# Binder design notes: ead/Ea22-like family protein (Enterobacter cloacae complex)

Target, ead/Ea22-like family protein: MSNIDKQALRLTAEKAKDNFMPNFMVPTRDVLALLDELEAAEKKTVEMPTFDGYVPHVARELQAAFRIACDNAGINVTAAGKGEAS
Starting binder, the first incumbent: SIEKMALKFFGKGGDSPNAKKAKALFLKLVDKAEKGEPITLKEFQEFINVLLKFDKEMHKKHPESEPPELVKETKAIMAYIADLVKKNNN

Computed backbone of the complex, before any changes:
Amino acid sequence: MSNIDKQALRLTAEKAKDNFMPNFMVPTRDVLALLDELEAAEKKTVEMPTFDGYVPHVARELQAAFRIACDNAGINVTAAGKGEAS
Amino acid sequence: SIEKMALKFFGKGGDSPNAKKAKALFLKLVDKAEKGEPITLKEFQEFINVLLKFDKEMHKKHPESEPPELVKETKAIMAYIADLVKKNNN
Repeated sequence: MSNIDKQALRLTAEKAKDNFMPNFMVPTRDVLALLDELEAAEKKTVEMPTFDGYVPHVARELQAAFRIACDNAGINVTAAGKGEAS
Repeated sequence: SIEKMALKFFGKGGDSPNAKKAKALFLKLVDKAEKGEPITLKEFQEFINVLLKFDKEMHKKHPESEPPELVKETKAIMAYIADLVKKNNN
């Protein structure tokens, strides 16, 4: 039972919010399934490459092309690590 | 074809280590795709990083001969490899 009905869960959470309920009960297996899906999605992720050394408009053009290529391939792109100052 | 264009593009770097590495990684990914082997996102990211290092190296050697052609080839190669990852990992 790894399938989770995310639409039903979202509807339940929205109803709780609309009724001013700060908390609502979620089955443990649904939480675990969401966490498994999140972990799997994070594994489909690459960092945006650095484009240091290009003039700004070329860097923007390459960044856009990389994002489009990844988007078409179902690859999520995250911001480049801020700890890599170069 | 994109494959022929990519190999010609890397050839412009001669014996440059970045050119050799970009060519080797490119051919490895193409070979994995032909064999039906999965291409990891780590391999994809490694290739893209080397491709950009090579492209920057060529830009430094030829600052007047920039950017439309170098950007076009690099963009095409990025799209091609991303598509191989899509097709081979699905």

Structures and outcomes alike are computed: binding effects are predicted by scoring interfaces that a model generated, and nothing here is measured.

## Round 1: A82->R

A82 sits on the binder's helix 4, where its small side chain rests against the target's A69. This change puts a long, positively charged arginine there.

Tagged A82->R, the binder is now predicted to bind the target far less readily, and the incumbent stays. The model doesn't settle on a binding pose it trusts, so there are no new contacts to read. The likely reason is size and charge: the spot beside A69 suits a small, uncharged side chain.

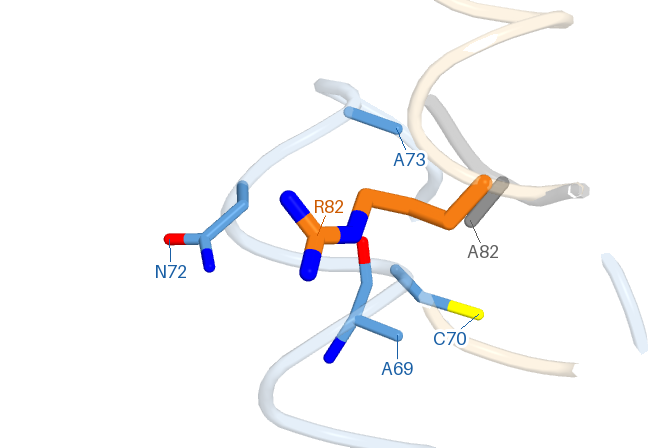
Close-up of A82->R laid onto the earlier design's pose, with the old side chain in gray, the new one in orange and the target's A69, C70, N72 and A73 in blue. Only one of the repeated predictions is pictured each time, with dashes for its possible hydrogen bonds; the text counts only contacts that most of the models share.

## Round 2: L41->G + L52->F

Both residues are on the binder's helix 3. L41 touches the target's K44, T45, V46 and I75, while L52 sits against P49 and F51 in a target loop. The changes remove one side chain and enlarge the other.

The L41->G + L52->F variant is likely to bind the target about as well as the incumbent, which stays. G41 keeps only faint contact with K44, T45 and V46. F52 holds P49 and F51 and also reaches the target's Y54 and L62. The gain at 52 may offset the loss at 41, but the pair can't show that.

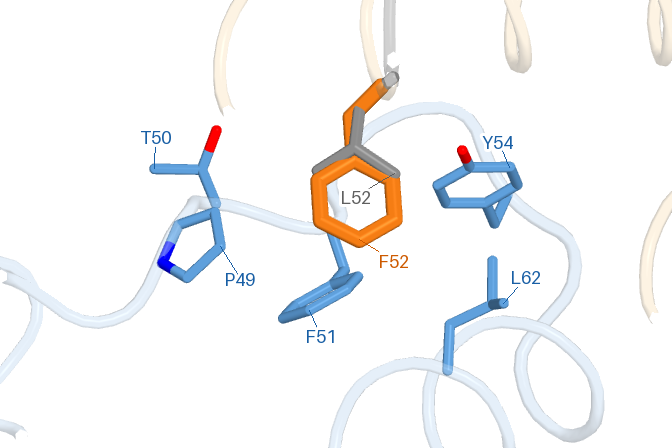
Close-up of L52->F beside the target's P49, T50, F51, Y54 and L62.

## Round 3: L41->F + I48->T

L41 is changed again, this time to a larger aromatic residue. I48, further along helix 3, rests on the target's F66 and becomes a smaller, more polar threonine.

For the L41->F + I48->T variant, the predicted binding affinity holds steady, and the incumbent stays. F41 touches the target's K43, K44, V46 and I75, giving up T45. T48 still meets F66 and adds P49. Both new side chains find neighbors much like the old ones, which fits the flat result.

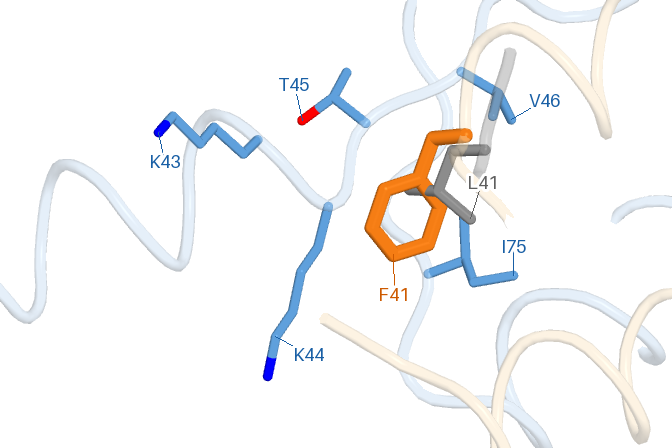
Close-up of L41->F beside the target's K43, K44, T45, V46 and I75.

## Round 4: D55->M + K75->L

D55, on helix 3, hydrogen-bonds the target's Y54 and lies against it. K75, on helix 4, forms a salt bridge with the target's E61 and also touches L62 and A65. Both changes swap a charged side chain for a greasy one.

Tagged D55->M + K75->L, the binder is now predicted to bind the target far less readily. The incumbent stays. No reliable pose comes out of the model. Neither new side chain can replace the lost polar contacts, and leaving E61 without its partner is a plausible cost, but the round can't divide the blame.

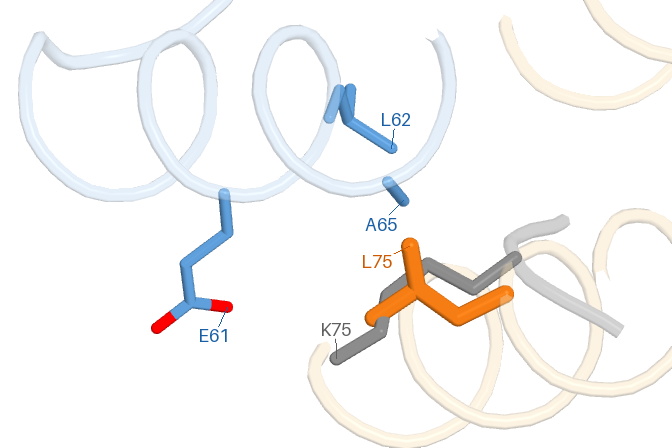
Close-up of K75->L beside the target's E61, L62 and A65.

## Round 5: L41->E + D55->L

Here L41, with its contacts to K44, T45, V46 and I75, becomes a negatively charged glutamate. D55, the partner of the target's Y54, becomes leucine.

The L41->E + D55->L variant is likely to bind the target about as well as the incumbent, which is kept. E41 still touches K44, V46 and I75, and L55 touches Y54 and L62. Elsewhere, the binder's F44 loses F66, and K86 loses both its hydrogen bond to the backbone of N72 and its contact with A73. A negative charge near the target's lysines is plausible chemistry, which may help position 41 accept glutamate.

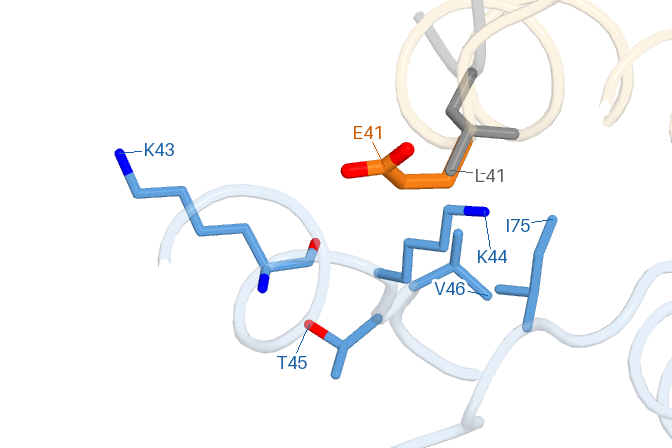
Close-up of L41->E beside the target's K43, K44, T45, V46 and I75.

## Round 6: L41->Q + Q45->E

L41 becomes glutamine, which is polar but uncharged. Q45, one helical turn on, uses its side chain to hydrogen-bond the backbone of the target's E47, and it becomes glutamate.

For the L41->Q + Q45->E variant, the predicted binding affinity declines sharply, so the incumbent stays. The model offers no dependable pose. Position 41 has taken several other side chains without loss, each time in a pair, so suspicion falls on a negative charge placed near the target's own E47. That remains a guess, since the changes came together.

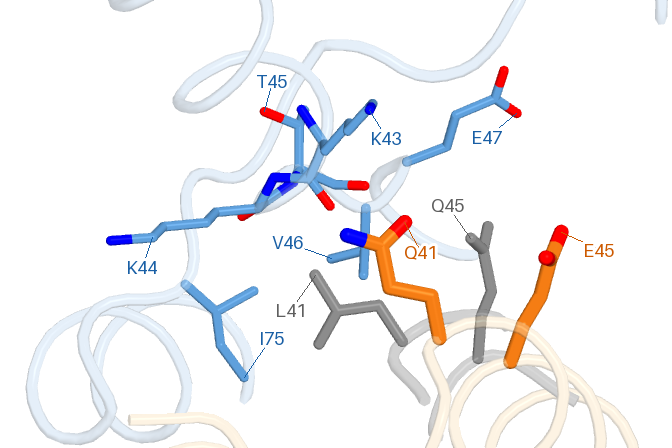
Close-up of L41->Q + Q45->E laid onto the earlier design's pose, beside the target's K43, K44, T45, V46, E47 and I75.

## Round 7: D55->Q + M78->V

D55 becomes glutamine, longer and uncharged. M78, on helix 4, lies against the target's A65 and F66, and it is shortened to valine.

Tagged D55->Q + M78->V, the binder is now predicted to bind the target far less readily. The incumbent stays. Again there is no pose to trust. Valine is smaller than methionine and may fill the space by A65 and F66 poorly, though the change at 55 could also contribute.

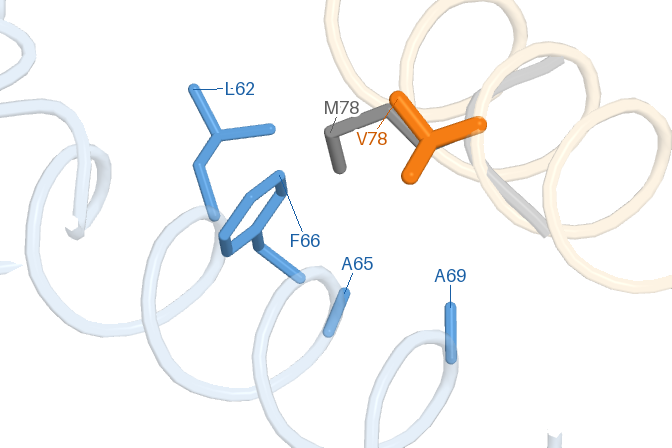
Close-up of M78->V beside the target's L62, A65, F66 and A69.

## Round 8: Q45->M

This change acts on Q45 alone. Its hydrogen bond to the backbone of E47 is given up for a greasy, flexible methionine.

The Q45->M variant is likely to bind the target more avidly than the incumbent. It becomes the new incumbent, and M45 is carried forward. M45 touches the target's V46, P49 and F66, the binder's P67 gains V58, and L41 drops T45. The likely reason is that a greasy side chain suits these greasy neighbors better than a polar one.

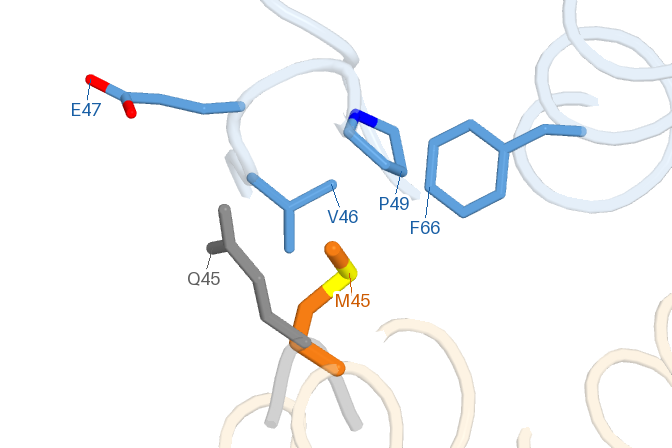
Close-up of Q45->M beside the target's V46, E47, P49 and F66.

## Round 9: V71->L

V71 is on helix 4, against the target's V58 and L62. Leucine is slightly larger and just as greasy.

For the V71->L variant, the predicted binding affinity holds steady, and the incumbent with M45 stays. L71 keeps V58 and L62 and adds E61. The extra contact brings no predicted gain, perhaps because valine already covers the greasy part of this patch.

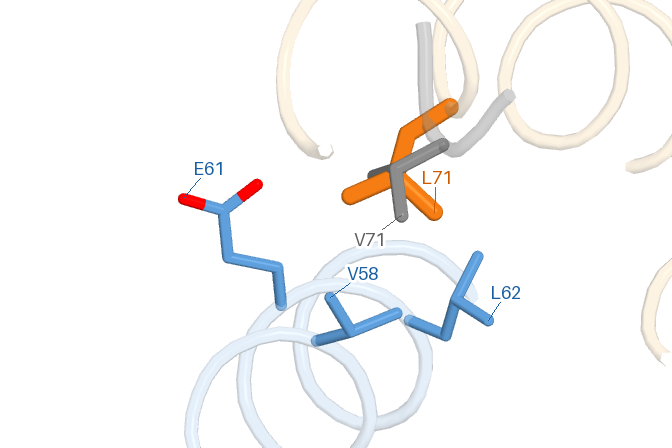
Close-up of V71->L beside the target's V58, E61 and L62.

## Round 10: V71->A

The same position now goes the other way, from valine down to alanine, with V58 and L62 again the contacts at stake.

Tagged V71->A, the binder is now predicted to bind the target far less readily, and the incumbent stays. The model finds no pose it can stand behind. Alanine is probably too small to cover V58 and L62, which agrees with leucine being tolerated.

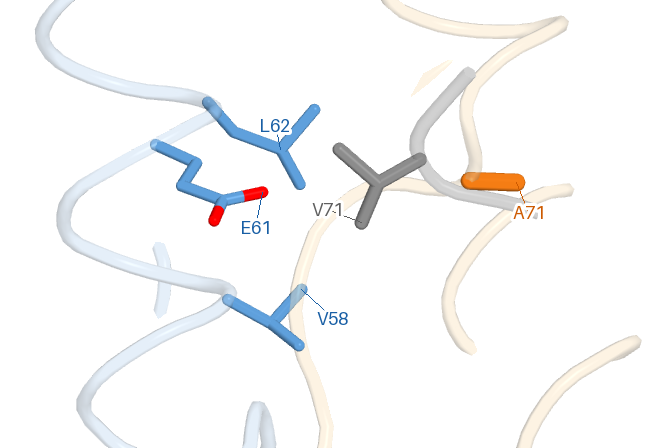
Close-up of V71->A laid onto the earlier design's pose, beside the target's V58, E61 and L62.

## Round 11: P67->Y + V85->I

P67, on helix 4, touches the target's V58 and becomes a large aromatic tyrosine. V85, further along the helix, has only a faint contact with I75 and becomes isoleucine.

The P67->Y + V85->I variant is likely to bind the target more avidly than the incumbent. It takes over, so Y67 and I85 join M45. Y67 meets the target's V55 instead of V58, while I85 has no lasting contact. Nearby, L52 gains Y54, K56 gains a hydrogen bond to the backbone of T50, H59 gains V58, and V71 loses L62. The new contacts lie nearer position 67 than 85, but the pair doesn't isolate either change.

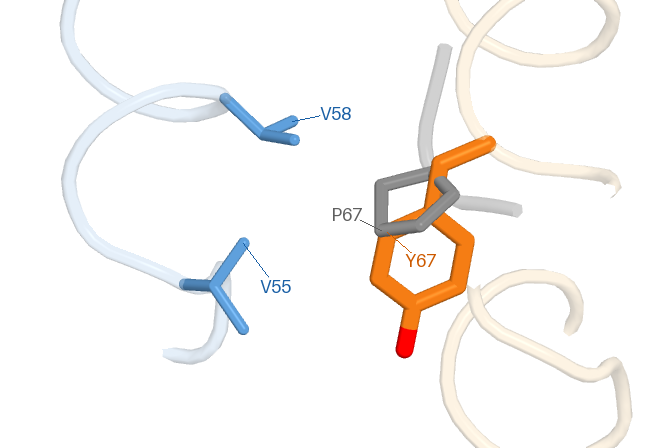
Close-up of P67->Y beside the target's V55 and V58.

## Round 12: I48->L

In the new incumbent, I48 touches the target's P49 and F66. Leucine has the same size and greasiness, but branches differently.

For the I48->L variant, the predicted binding affinity declines sharply, and the incumbent stays. L48 keeps F66 and loses P49. L52 also drops Y54, and K56 loses F51 and its hydrogen bond to the backbone of T50. Side-chain shape may matter here, but these contacts don't fully explain so large a fall.

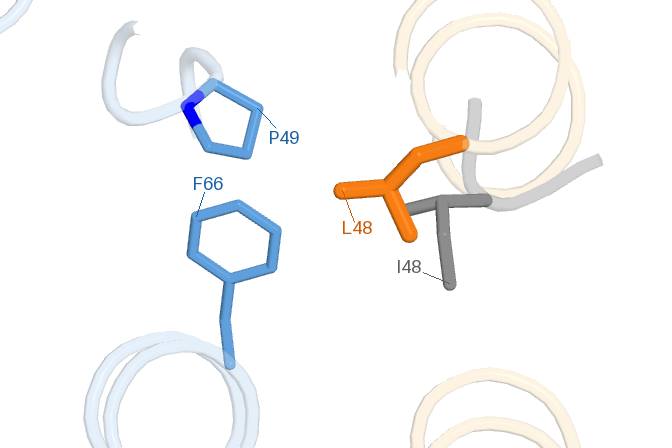
Close-up of I48->L beside the target's P49 and F66.

## Round 13: T74->W

T74, on helix 4, is a small residue touching the target's L62. Tryptophan is far bulkier and aromatic.

Tagged T74->W, the binder is now predicted to bind the target far less readily. The incumbent stays. W74 does make contacts: F51, Y54 and L62, plus a hydrogen bond to Y54. Meanwhile M45 loses P49, and L52 loses both P49 and Y54. The bulk probably disturbs helix 3's hold on the loop, costing more than the new contacts return.

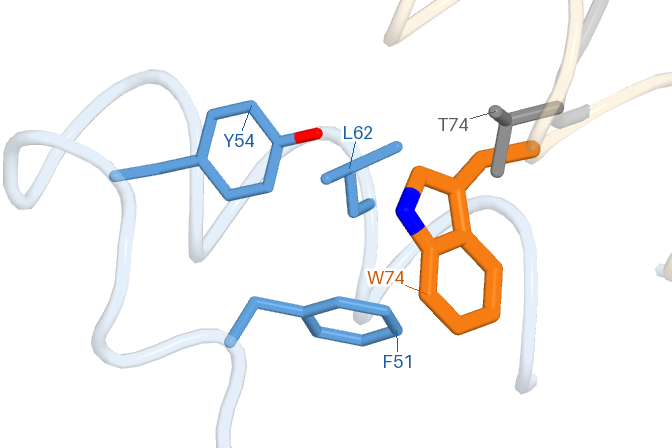
Close-up of T74->W beside the target's F51, Y54 and L62.

## Round 14: L52->Y + K56->L

L52 touches the target's P49, F51 and Y54. K56 reaches the loop with its side chain, hydrogen-bonding the backbones of T50 and D52 and touching F51 and Y54. They become tyrosine and leucine.

The L52->Y + K56->L variant is likely to bind the target less avidly than the incumbent, which stays. Y52 keeps F51 and Y54, and its backbone hydrogen-bonds Y54, but P49 is lost. L56 touches only G53 and Y54. Leucine's side chain can't form hydrogen bonds, a likely part of the cost, though the change at 52 may share it.

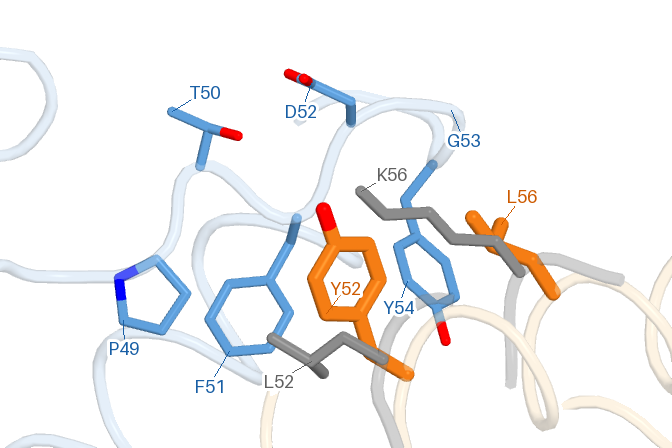
Close-up of L52->Y + K56->L beside the target's P49, T50, F51, D52, G53 and Y54.

## Round 15: L52->I

L52 changes alone this time, from the same contacts with P49, F51 and Y54, to an equally greasy side chain of another shape.

For the L52->I variant, the predicted binding affinity declines, and the incumbent stays. I52 keeps P49 and F51 but no longer lies against Y54, although its backbone now hydrogen-bonds that residue. K56 loses its hydrogen bond to the backbone of T50. As greasiness is unchanged, shape is the likelier cause.

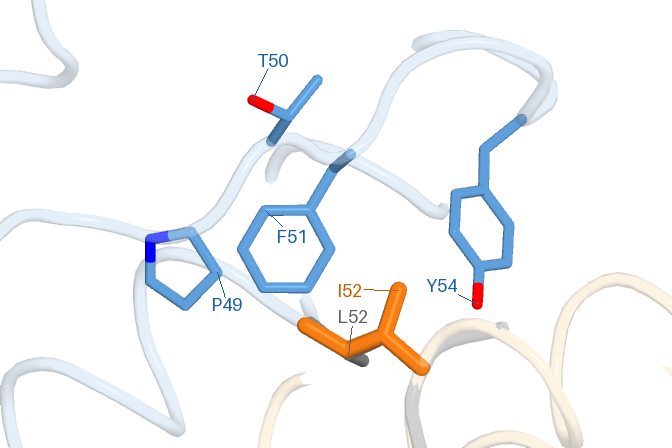
Close-up of L52->I beside the target's P49, T50, F51 and Y54.

## Round 16: I48->M

I48, against P49 and F66, is now swapped for the longer, unbranched methionine.

Tagged I48->M, the binder is now predicted to bind the target as before, and the incumbent stays. M48 keeps F66 and gives up P49. K86 still hydrogen-bonds N72, though no longer to its backbone. Methionine's flexibility may let it settle against F66. Losing P49 evidently need not be costly.

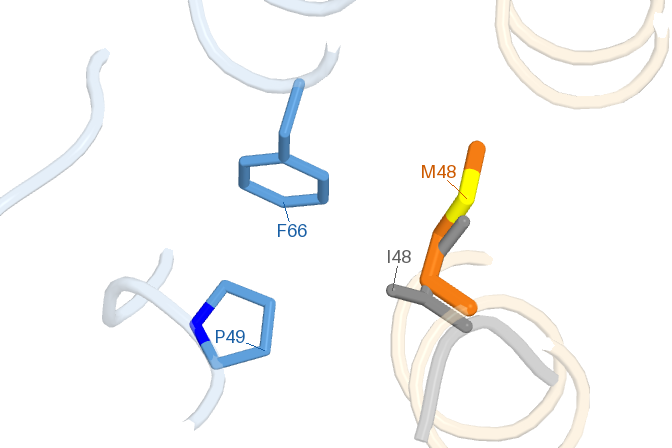
Close-up of I48->M beside the target's P49 and F66.

## Round 17: D55->S

D55, with its hydrogen bond to the target's Y54, changes alone to a small, uncharged serine.

The D55->S variant is likely to bind the target about as well as the incumbent, which stays. S55 has little more than a passing contact with Y54. L52 also loses Y54, and K56 loses F51 and its hydrogen bond to the backbone of T50, while its own backbone gains one to Y54. The aspartate's hydrogen bond probably adds little overall.

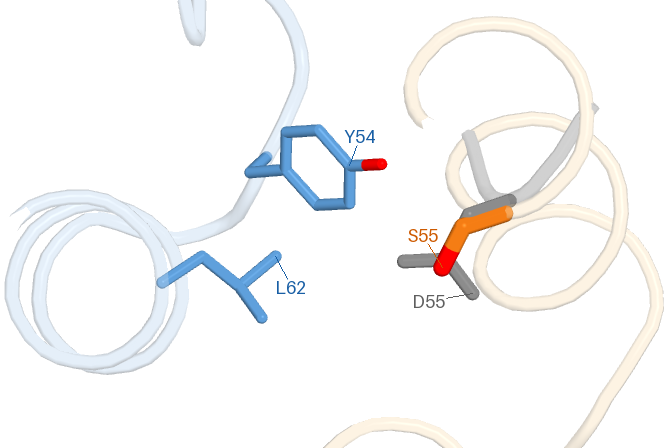
Close-up of D55->S beside the target's Y54 and L62.

## The best design

The overall best is the incumbent from P67->Y + V85->I, which carries Q45->M, P67->Y and V85->I. It is predicted to bind far better than the starting binder, through an interface modelled with confidence.

Final binder: SIEKMALKFFGKGGDSPNAKKAKALFLKLVDKAEKGEPITLKEFMEFINVLLKFDKEMHKKHPESEYPELVKETKAIMAYIADLIKKNNN

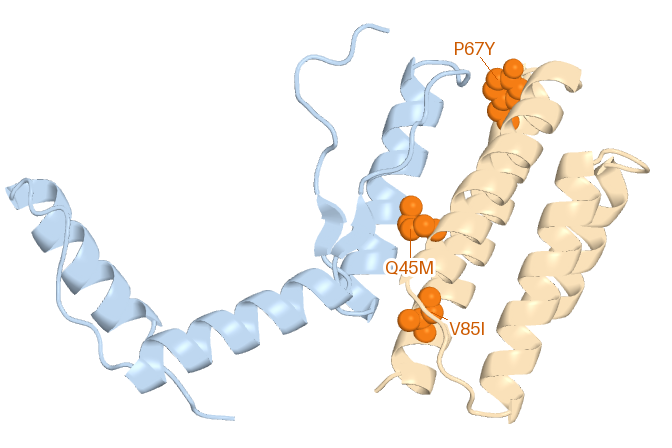
The whole final complex, with the target in pale blue, the binder in pale orange and the side chains that differ from the start as orange spheres.

## What this target wants from a binder

The predictions favor two helices that cover a greasy patch and hold the neighboring loop. On helix 3, position 45 wants a greasy, flexible side chain against V46, P49 and F66. Position 48 accepts isoleucine or methionine but not leucine, and position 52 favors leucine over isoleucine. K56 is worth keeping for its hydrogen bonds to the loop's backbone, though its loss was tried only alongside a change at 52.

On helix 4, position 71 needs at least valine's bulk, position 74 should stay small, and position 82 should stay small and uncharged beside A69. K75 opposite E61 and M78 against A65 and F66 look worth keeping, but each was tested only in a pair. Tyrosine at 67 came with a gain that it shares with isoleucine at 85.

Positions 41 and 55 look forgiving: serine at 55 holds steady alone, and the failures at both positions came in pairs. The main things to avoid are bulk at 74 or 82, too small a residue at 71 and, more tentatively, a negative charge at 45 near the target's E47.